Mutations in a minibinder designed against a Vibrionaceae DUF3630 family protein

The target is a DUF3630 family protein from Vibrionaceae, possibly a single domain of it. Its binding site spans several strands and nearby loops, where acidic side chains lie among hydrophobic ones. The binder is an arginine-rich, 76-residue design with two helices.

Target sequence: MIFLNKSGSVLHGSALCDELKALLIEHEEYLGSSLIPDLSHINSRAENHTGIDVCDVTFLGGNEYQLDYQYQWSVYNGCADMDLEGEEDSCISFTLEMDGELVFDILEVEQRNTLEEF

Starting binder: QIIRIIRIIRTIIRAIRLFIRKVRRAREYARAFFPGGDADREARRDYFRQLVRHALRELMQQIRRSLIRIIRILRQ

In silico complex, binder last:
Amino acid sequence: MIFLNKSGSVLHGSALCDELKALLIEHEEYLGSSLIPDLSHINSRAENHTGIDVCDVTFLGGNEYQLDYQYQWSVYNGCADMDLEGEEDSCISFTLEMDGELVFDILEVEQRNTLEEF
Amino acid sequence: QIIRIIRIIRTIIRAIRLFIRKVRRAREYARAFFPGGDADREARRDYFRQLVRHALRELMQQIRRSLIRIIRILRQ
């Protein structure tokens, strides 16, 4: 759980984005377990070991914000010279609730994990 | 509110730019995973198309969510 600890009422808007970004940077390790999708579309052995990198927070209106983030993946194949790595960009929306909790739309990540390519 | 709709349109434009970057990256991945020239030509092409289809599905989801937000604004 991630909370914005701000006394008084929360005033939503673009002015809050820098503070939300700093808060999310503090929690990058926690977010890595939740926000990195299944990487099998890249390669069945692709894995992330470094968590996410927070890039930007954007206000969407109301109490809704978008997190833009990056993460790295690597493929290690001990039987062949196929050690490869790369970087992916992604985004997810979240809401800032009245109690200060940030609630991510985890269904966006789950939909990415369950999509079958045709 | 026109300002909120413009903000959402900007996120759609950014989503399109992200898609274009993912297509360029897919070509790089295809060359890296399938480096064998003519021997890998079909596999490299199929892999590239797989990555582009995945990126397109992500773009469509972002557009769908943005359209839902716009509709919600228009109903207020």
């Amino acid at each position: 759980m991630i909370f914005l600890n701000k006394s008084g009422s929360v005033l939503h808007g673009s002015a809050l984005c820098d503070e939300l970004k700093a808060l999310l940077i503090e929690h990058e390790e926690y977010l890595g377990s939740s926000l990195i999708p299944d990487l099998s579309h890249i390669n069945s052995r692709a894995e992330n070991h470094t968590g996410i990198d927070v890039c930007d927070v954007t206000f969407l209106g109301g109490n809704e914000y978008q997190l833009d983030y990056q993460y790295q993946w690597s493929v290690y194949n001990g039987c062949a010279d196929m050690d490869l790595e790369g970087e992916e960009d992604s985004c997810i929306s979240f809401t800032l609730e009245m109690d200060g909790e940030l609630v991510f739309d985890i269904l966006e990540v789950e939909q990415r994990n369950t999509l079958e390519e045709f | 509110q026109i300002i909120r709709i413009i903000r959402i349109i900007r996120t759609i434009i950014r989503a399109i730019r992200l898609f274009i970057r993912k297509v360029r990256r897919a070509r790089e991945y295809a060359r890296a995973f399938f480096p064998g020239g003519d021997a890998d030509r079909e596999a490299r092409r199929d892999y590239f198309r797989q990555l582009v289809r995945h990126a397109l599905r992500e773009l469509m989801q972002q557009i769908r969510r943005s359209l839902i937000r716009i509709i919600r604004i228009l109903r207020q």

All structures and effects on binding are computed from modelled interfaces, not measured. Each candidate mutates the current lead, initially the starting binder, and is compared with it.

(1) Glutamine 50 to threonine alters a second-helix residue that hydrogen-bonds to the backbone of target His41. The mutation leaves the predicted stability of the complex about unchanged and is not kept. Thr50 finds no lasting partner, which suggests that the bond is dispensable.

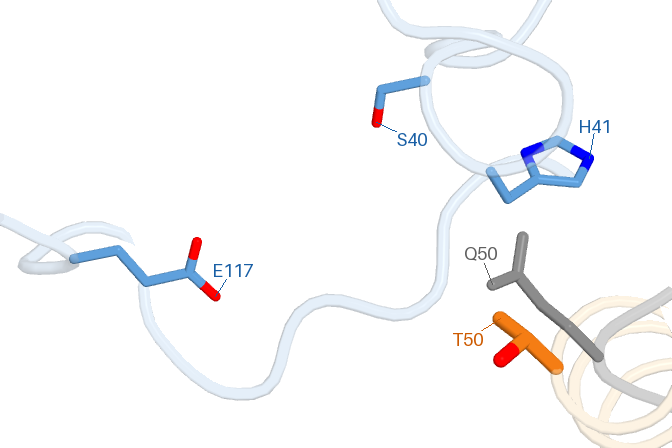
Glutamine 50 to threonine near target Ser40, His41 and Glu117, with the old side chain gray, the new one orange and target residues blue. These views use one predicted model apiece and draw its polar contacts as dashes; only those that persist from model to model count as bonds in the text.

(2) This candidate combines lysine 22 to arginine, arginine 25 to lysine and glutamate 58 to serine. Lys22 and Arg25, on the first helix, form salt bridges with target Glu88 and Asp89 respectively, while Glu58 grazes target Arg112. Worse binding is predicted, so the current lead stays. Lys25 retains its bridge and Ser58 brushes target Gln111, but Arg22 loses the Glu88 bridge. That loss may matter, although no mutation is isolated.

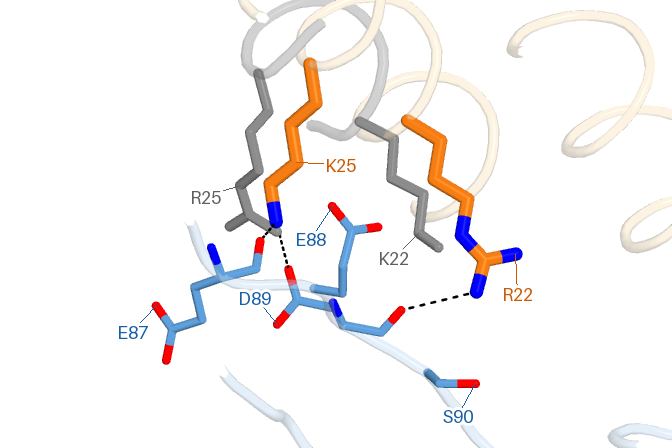
Lysine 22 to arginine and arginine 25 to lysine beside target Glu87, Glu88 and Asp89.

(3) Arginine 7 to tyrosine accompanies tyrosine 47 to leucine and glutamate 58 to aspartate. Arg7 rests on target Phe59 and Leu60, Tyr47 lies against target Ile42 and bonds to its backbone, and Glu58 is barely engaged. Together they give a weaker predicted binder, which is dropped. Tyr7 hydrogen-bonds to target Ser14 and Asp58 pairs with target Arg112, but Leu47 hardly reaches Ile42. Losing the Tyr47 contacts may outweigh the gains.

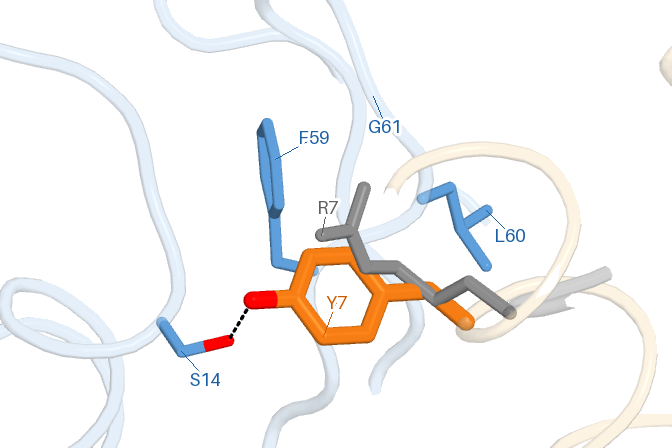
Arginine 7 to tyrosine near target Ser14, Phe59 and Leu60.

(4) Histidine 54 to tyrosine changes a second-helix ring that sits against target His41. With tyrosine in place, the binder is predicted to bind more tightly and becomes the current lead. Tyr54 also sits against His41, and some contacts elsewhere lapse, so the contacts do not explain the gain. The larger ring may cover this surface better.

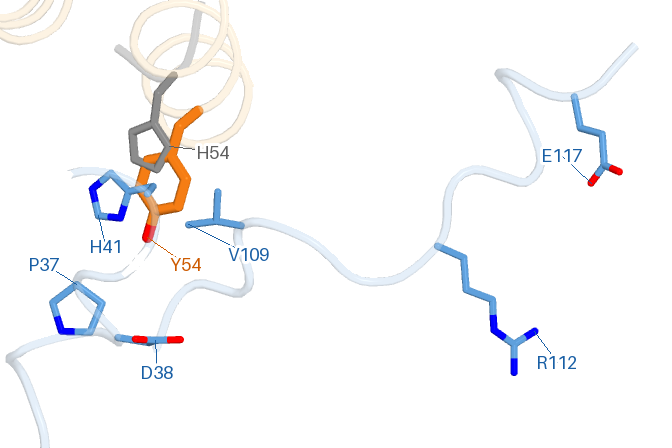
Histidine 54 to tyrosine near target Pro37, His41 and Val109.

(5) Tyrosine 54 to glutamate replaces the ring on target His41 with an acid. This candidate is predicted to engage the target far less strongly than the current lead and is discarded. Glu54 makes no sustained contact. It probably suffers both from lacking a ring and from bringing negative charge to an acidic target.

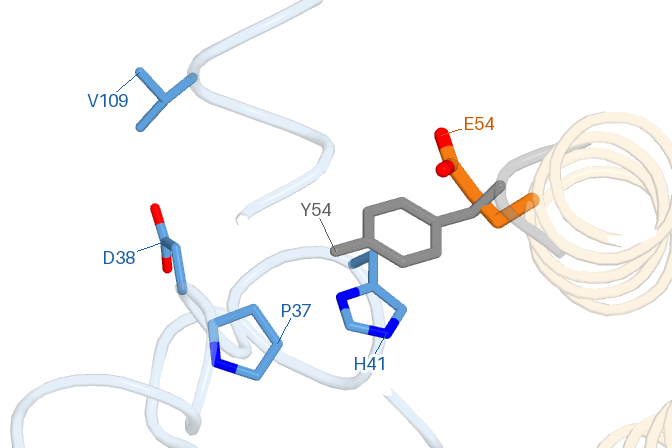
Tyrosine 54 to glutamate near target Asp38, His41 and Val109.

(6) Lysine 22 to leucine alters the residue that pairs with target Glu88 and hydrogen-bonds to the backbone of target Asp89. The mutation destabilizes the modelled complex, and Lys22 stays. Leu22 only skims Glu88. A hydrocarbon side chain can form neither interaction, which likely accounts for the decline.

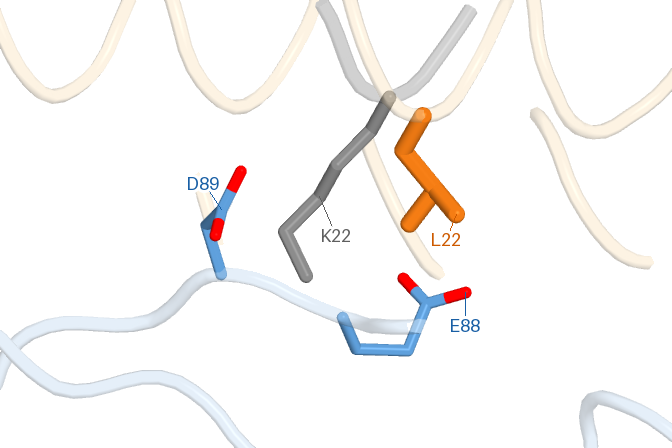
Lysine 22 to leucine beside target Glu88 and Asp89.

(7) Arginine 21 to glutamine, arginine 25 to tyrosine and tyrosine 29 to phenylalanine all fall on the first helix. Both arginines pair with target Asp89, while Tyr29 nestles against and hydrogen-bonds to target Trp73 and Glu88. The prediction is much worse binding, and none is kept. No reliable pose emerges, so new contacts are unknown. Removing the positive charges and the Tyr29 hydroxyl together plausibly undoes the hold on this acidic strand.

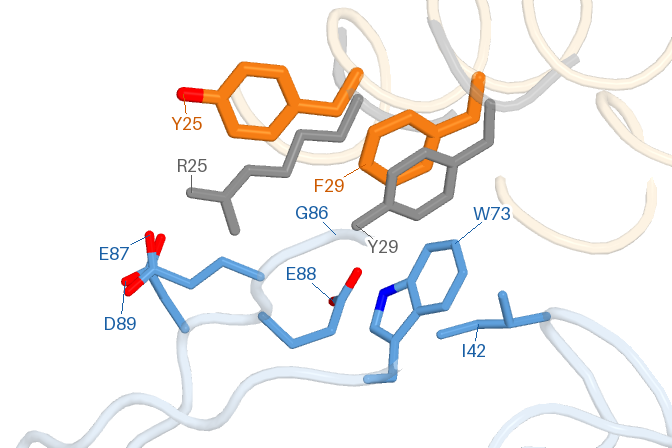
Arginine 25 to tyrosine and tyrosine 29 to phenylalanine, overlaid on the earlier pose near target Trp73, Glu88 and Asp89.

(8) This candidate joins alanine 32 to glutamine, tyrosine 47 to leucine and leucine 51 to serine. The original residues lie against target Leu84, Ile42 and His41 respectively. The binder ends up far weaker in the prediction, and the current lead stands. Gln32 only brushes Leu84, Leu47 touches Ile42 without the backbone bond, and Ser51 trades packing for a bond to the His41 backbone. Reduced hydrophobic contact may contribute, but the effects cannot be separated.

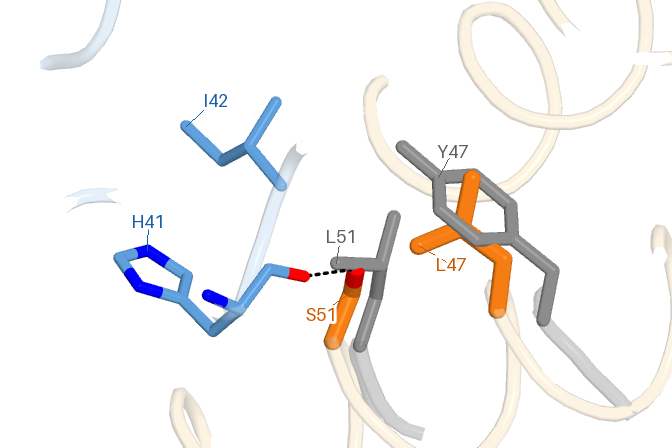
Tyrosine 47 to leucine and leucine 51 to serine beside target His41 and Ile42.

(9) Arginine 69 to asparagine affects a residue late in the second helix that forms a salt bridge with target Glu64 and a hydrogen bond with target Ser93. Once asparagine is in place, the binder is expected to bind much more loosely, so Arg69 stays. Asn69 scarcely reaches Glu64, apparently lacking the length and charge these partners need.

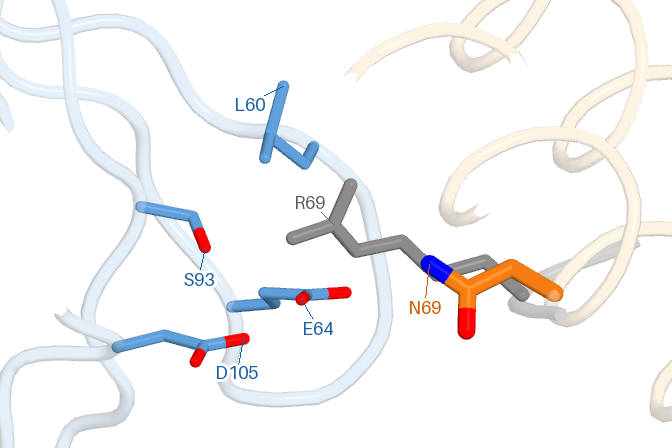
Arginine 69 to asparagine near target Glu64 and Ser93.

(10) Glutamate 58 to leucine changes a second-helix residue with no stable target contact in the current lead. This candidate is predicted to engage the target far more strongly and becomes the new lead. The pose shifts, and Leu58 settles against target Val109 and Glu110. The mutation probably both adds hydrophobic contact and removes an acid from an acidic neighborhood.

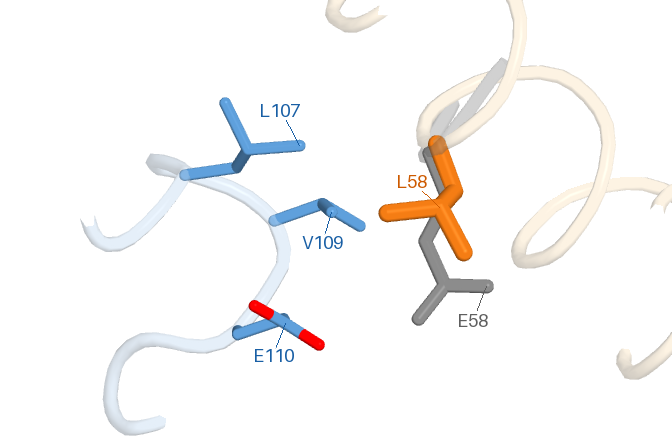
Glutamate 58 to leucine near target Leu107, Val109 and Glu110.

(11) Lysine 22 to arginine comes with arginine 25 to valine and tyrosine 29 to leucine. The original residues make polar contacts from target Glu87 to Asp89, and Tyr29 also rests on target Ile42 and Trp73. The combination greatly destabilizes the predicted complex and is set aside. The binder cannot be placed with confidence. Valine and leucine cannot supply the former side-chain hydrogen bonds, a plausible cause, though individual shares are unknown.

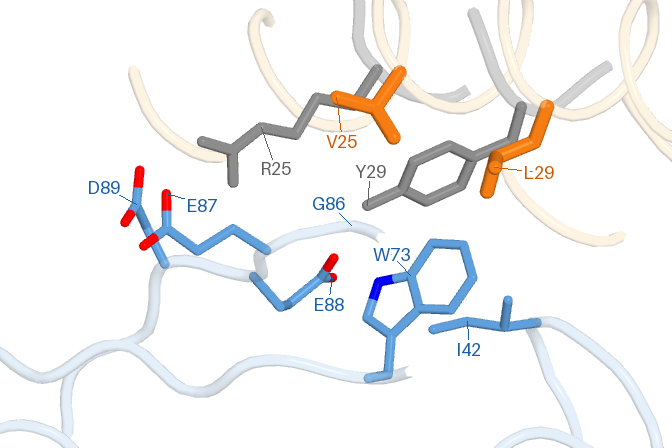
Arginine 25 to valine and tyrosine 29 to leucine near target Trp73, Glu87, Glu88 and Asp89.

(12) This candidate carries arginine 25 to lysine, alanine 32 to methionine and leucine 58 to methionine. Arg25 bonds to target Asp89 and the Glu87 backbone, Ala32 grazes target Leu84, and Leu58 lies on target Val109 and Glu110. Better binding is predicted, and all three enter the current lead. Lys25 keeps only the backbone bond, Met32 packs against Leu84, and Met58 covers target Leu107 and Val109. Binder Tyr54 also gains a bond to the Val109 backbone. The flexible methionines may fit these hydrophobic patches better, but the gain belongs to the combination.

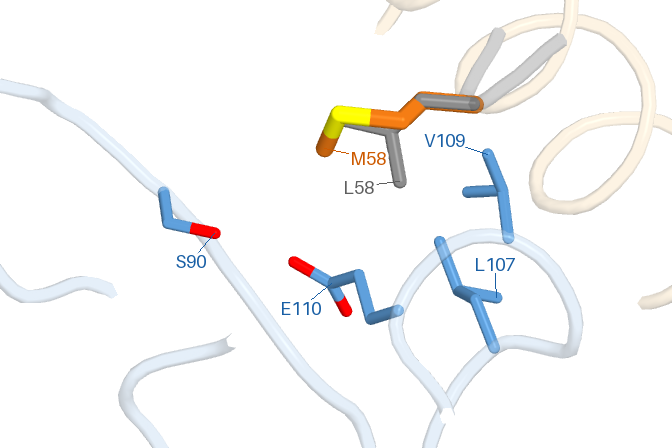
Leucine 58 to methionine near target Leu107, Val109 and Glu110.

(13) Tyrosine 29 to lysine replaces a ring that lies among target Ile42, Trp73 and Glu88 and hydrogen-bonds to Trp73, Glu88 and the Glu87 backbone. Swapping in lysine gives a far weaker predicted binder, which is not retained. No dependable pose is found. This lone mutation suggests that positive charge cannot replace the ring and hydroxyl, even beside acidic residues.

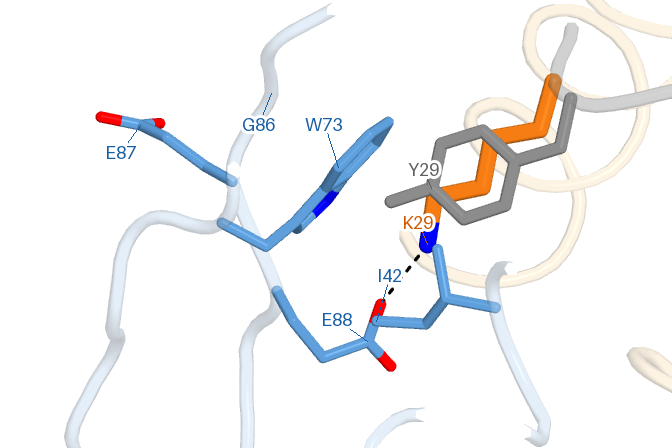
Tyrosine 29 to lysine near target Ile42, Trp73 and Glu88.

(14) Arginine 69 to valine puts a small hydrophobic side chain in place of the partner of target Glu64 and Ser93. With valine there, the binder is modelled to bind far more loosely, and the current lead stands. Val69 has no persistent contact. As with asparagine, the likely problem is a short, uncharged side chain.

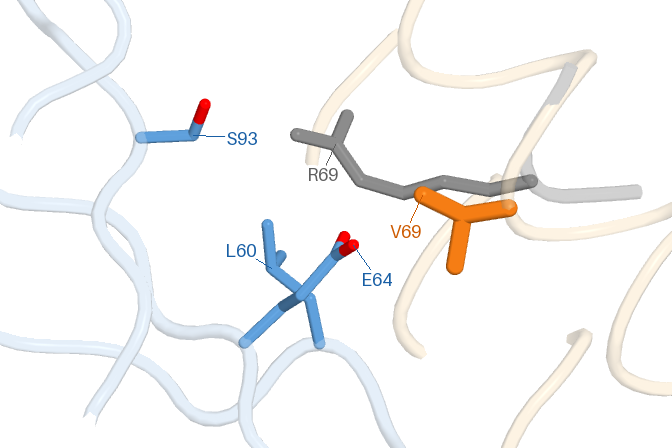
Arginine 69 to valine near target Leu60, Glu64 and Ser93.

(15) Isoleucine 8 to valine shortens a first-helix residue that only brushes target Leu60. The candidate is predicted to engage the target about as strongly as the current lead, which keeps Ile8. Val8 makes no regular contact, so this peripheral position seems to contribute little.

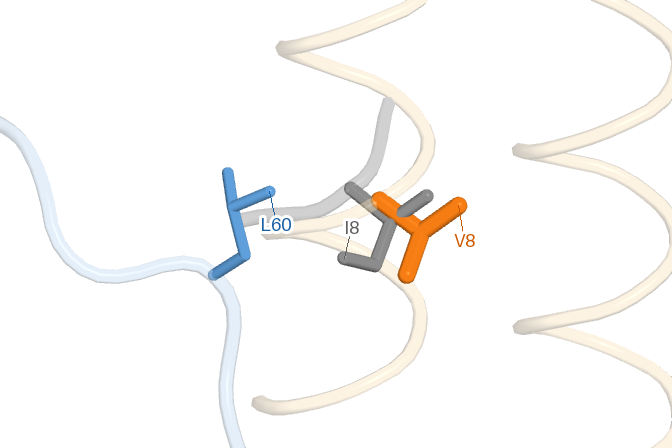
Isoleucine 8 to valine beside target Leu60.

(16) Arginine 14 to histidine alters a first-helix residue that leans on and hydrogen-bonds to target Thr58. The modelled complex remains about as stable, and the mutation is not carried forward. His14 makes similar contacts with target Asp68 instead, which may compensate.

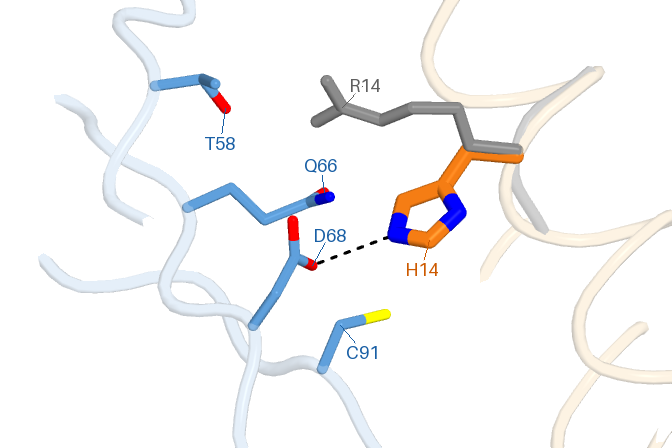
Arginine 14 to histidine near target Thr58 and Asp68.

(17) Tyrosine 54 to histidine restores the starting residue where tyrosine now touches target His41 and Val109 and bonds to the Val109 backbone. Worse binding is predicted, so Tyr54 stays. His54 touches both residues but lacks the bond, and binder Met58 slips off target Leu107. With candidates 4 and 5, this suggests that a ring helps here and that tyrosine's longer reach helps further.

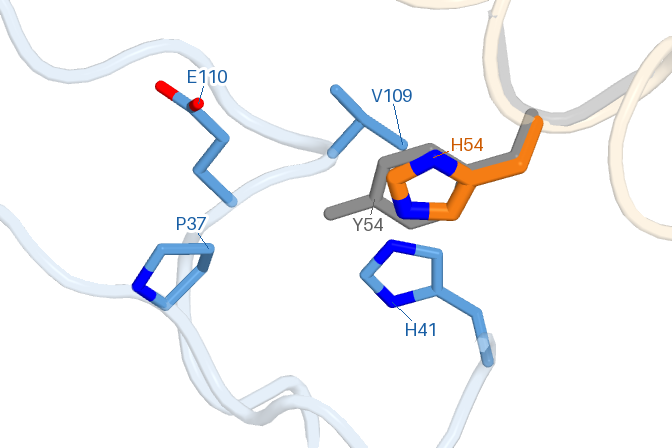
Tyrosine 54 to histidine near target His41 and Val109.

(18) This candidate combines leucine 18 to phenylalanine, tyrosine 29 to aspartate and arginine 64 to histidine. Leu18 rests on target Asp89 and Ser90, Tyr29 holds target Trp73 and Glu88, and Arg64 grazes target Glu108. The binder ends up much weaker in the prediction, and all three are discarded. Its pose is too uncertain to show contacts. Losing Tyr29 could suffice, given candidate 13, though the other mutations may contribute.

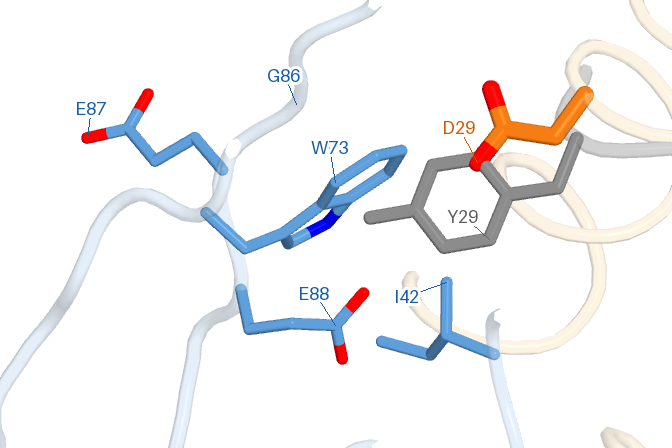
Tyrosine 29 to aspartate, overlaid on the earlier pose near target Ile42, Trp73 and Glu88.

(19) Arginine 57 to histidine changes a second-helix residue lying against target Val109. With histidine in place, the binder is predicted to bind much more loosely, and Arg57 is retained. His57 still touches Val109, but binder Tyr54 and Gln61 lose their bonds to the backbone of target Val109 and Glu108 respectively. Arginine may help seat this helix, although the contacts only partly explain so large a drop.

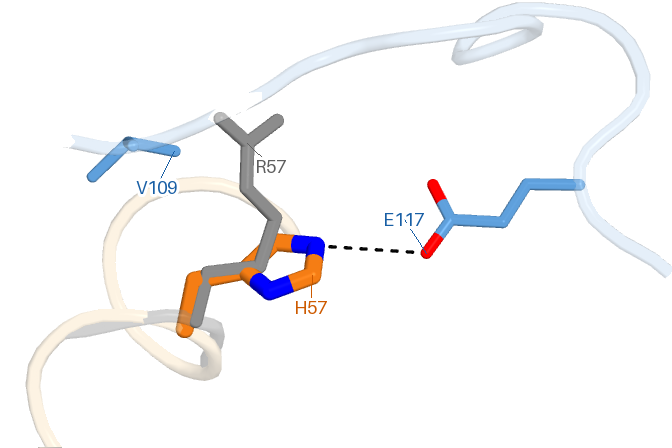
Arginine 57 to histidine near target Val109 and Glu117.

The best design overall is candidate 12, which differs from the start by Lys25, Met32, Tyr54 and Met58. Its modelled interface is confident, and its predicted binding is far better than that of the starting binder.

Final binder: QIIRIIRIIRTIIRAIRLFIRKVRKAREYARMFFPGGDADREARRDYFRQLVRYALRMLMQQIRRSLIRIIRILRQ

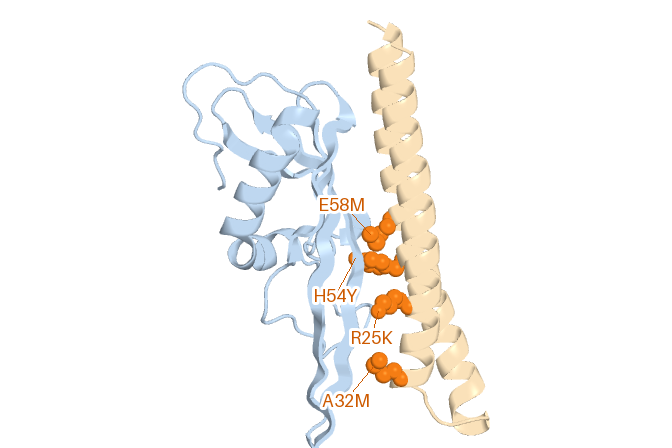
The final complex, with the target pale blue, the binder pale orange and side chains that differ from the start as orange spheres.

Against this target, the predictions favor long basic side chains facing the acids, with aromatic and hydrophobic residues on the patches between them. On the binder's first helix, they favor Tyr29 against target Ile42, Trp73 and Glu88, and Lys22 paired with Glu88. Binder Arg21, Lys25, Met32 and Phe33 extend this surface from target Asp89 to Leu84, though none is tested alone.

On the second helix, they favor tyrosine at 54 between target His41 and Val109, arginine at 57, leucine or methionine at 58 against Val109, and arginine at 69 reaching target Glu64 and Ser93. Binder Tyr47 and Leu51 cover target Ile42 and His41, with support only from combined mutations. Positions 8, 14 and 50 tolerate the substitutions tried.

The predictions argue against glutamate at binder positions 54 and 58, leucine at 22, histidine at 57, short uncharged residues at 69 and the loss of Tyr29.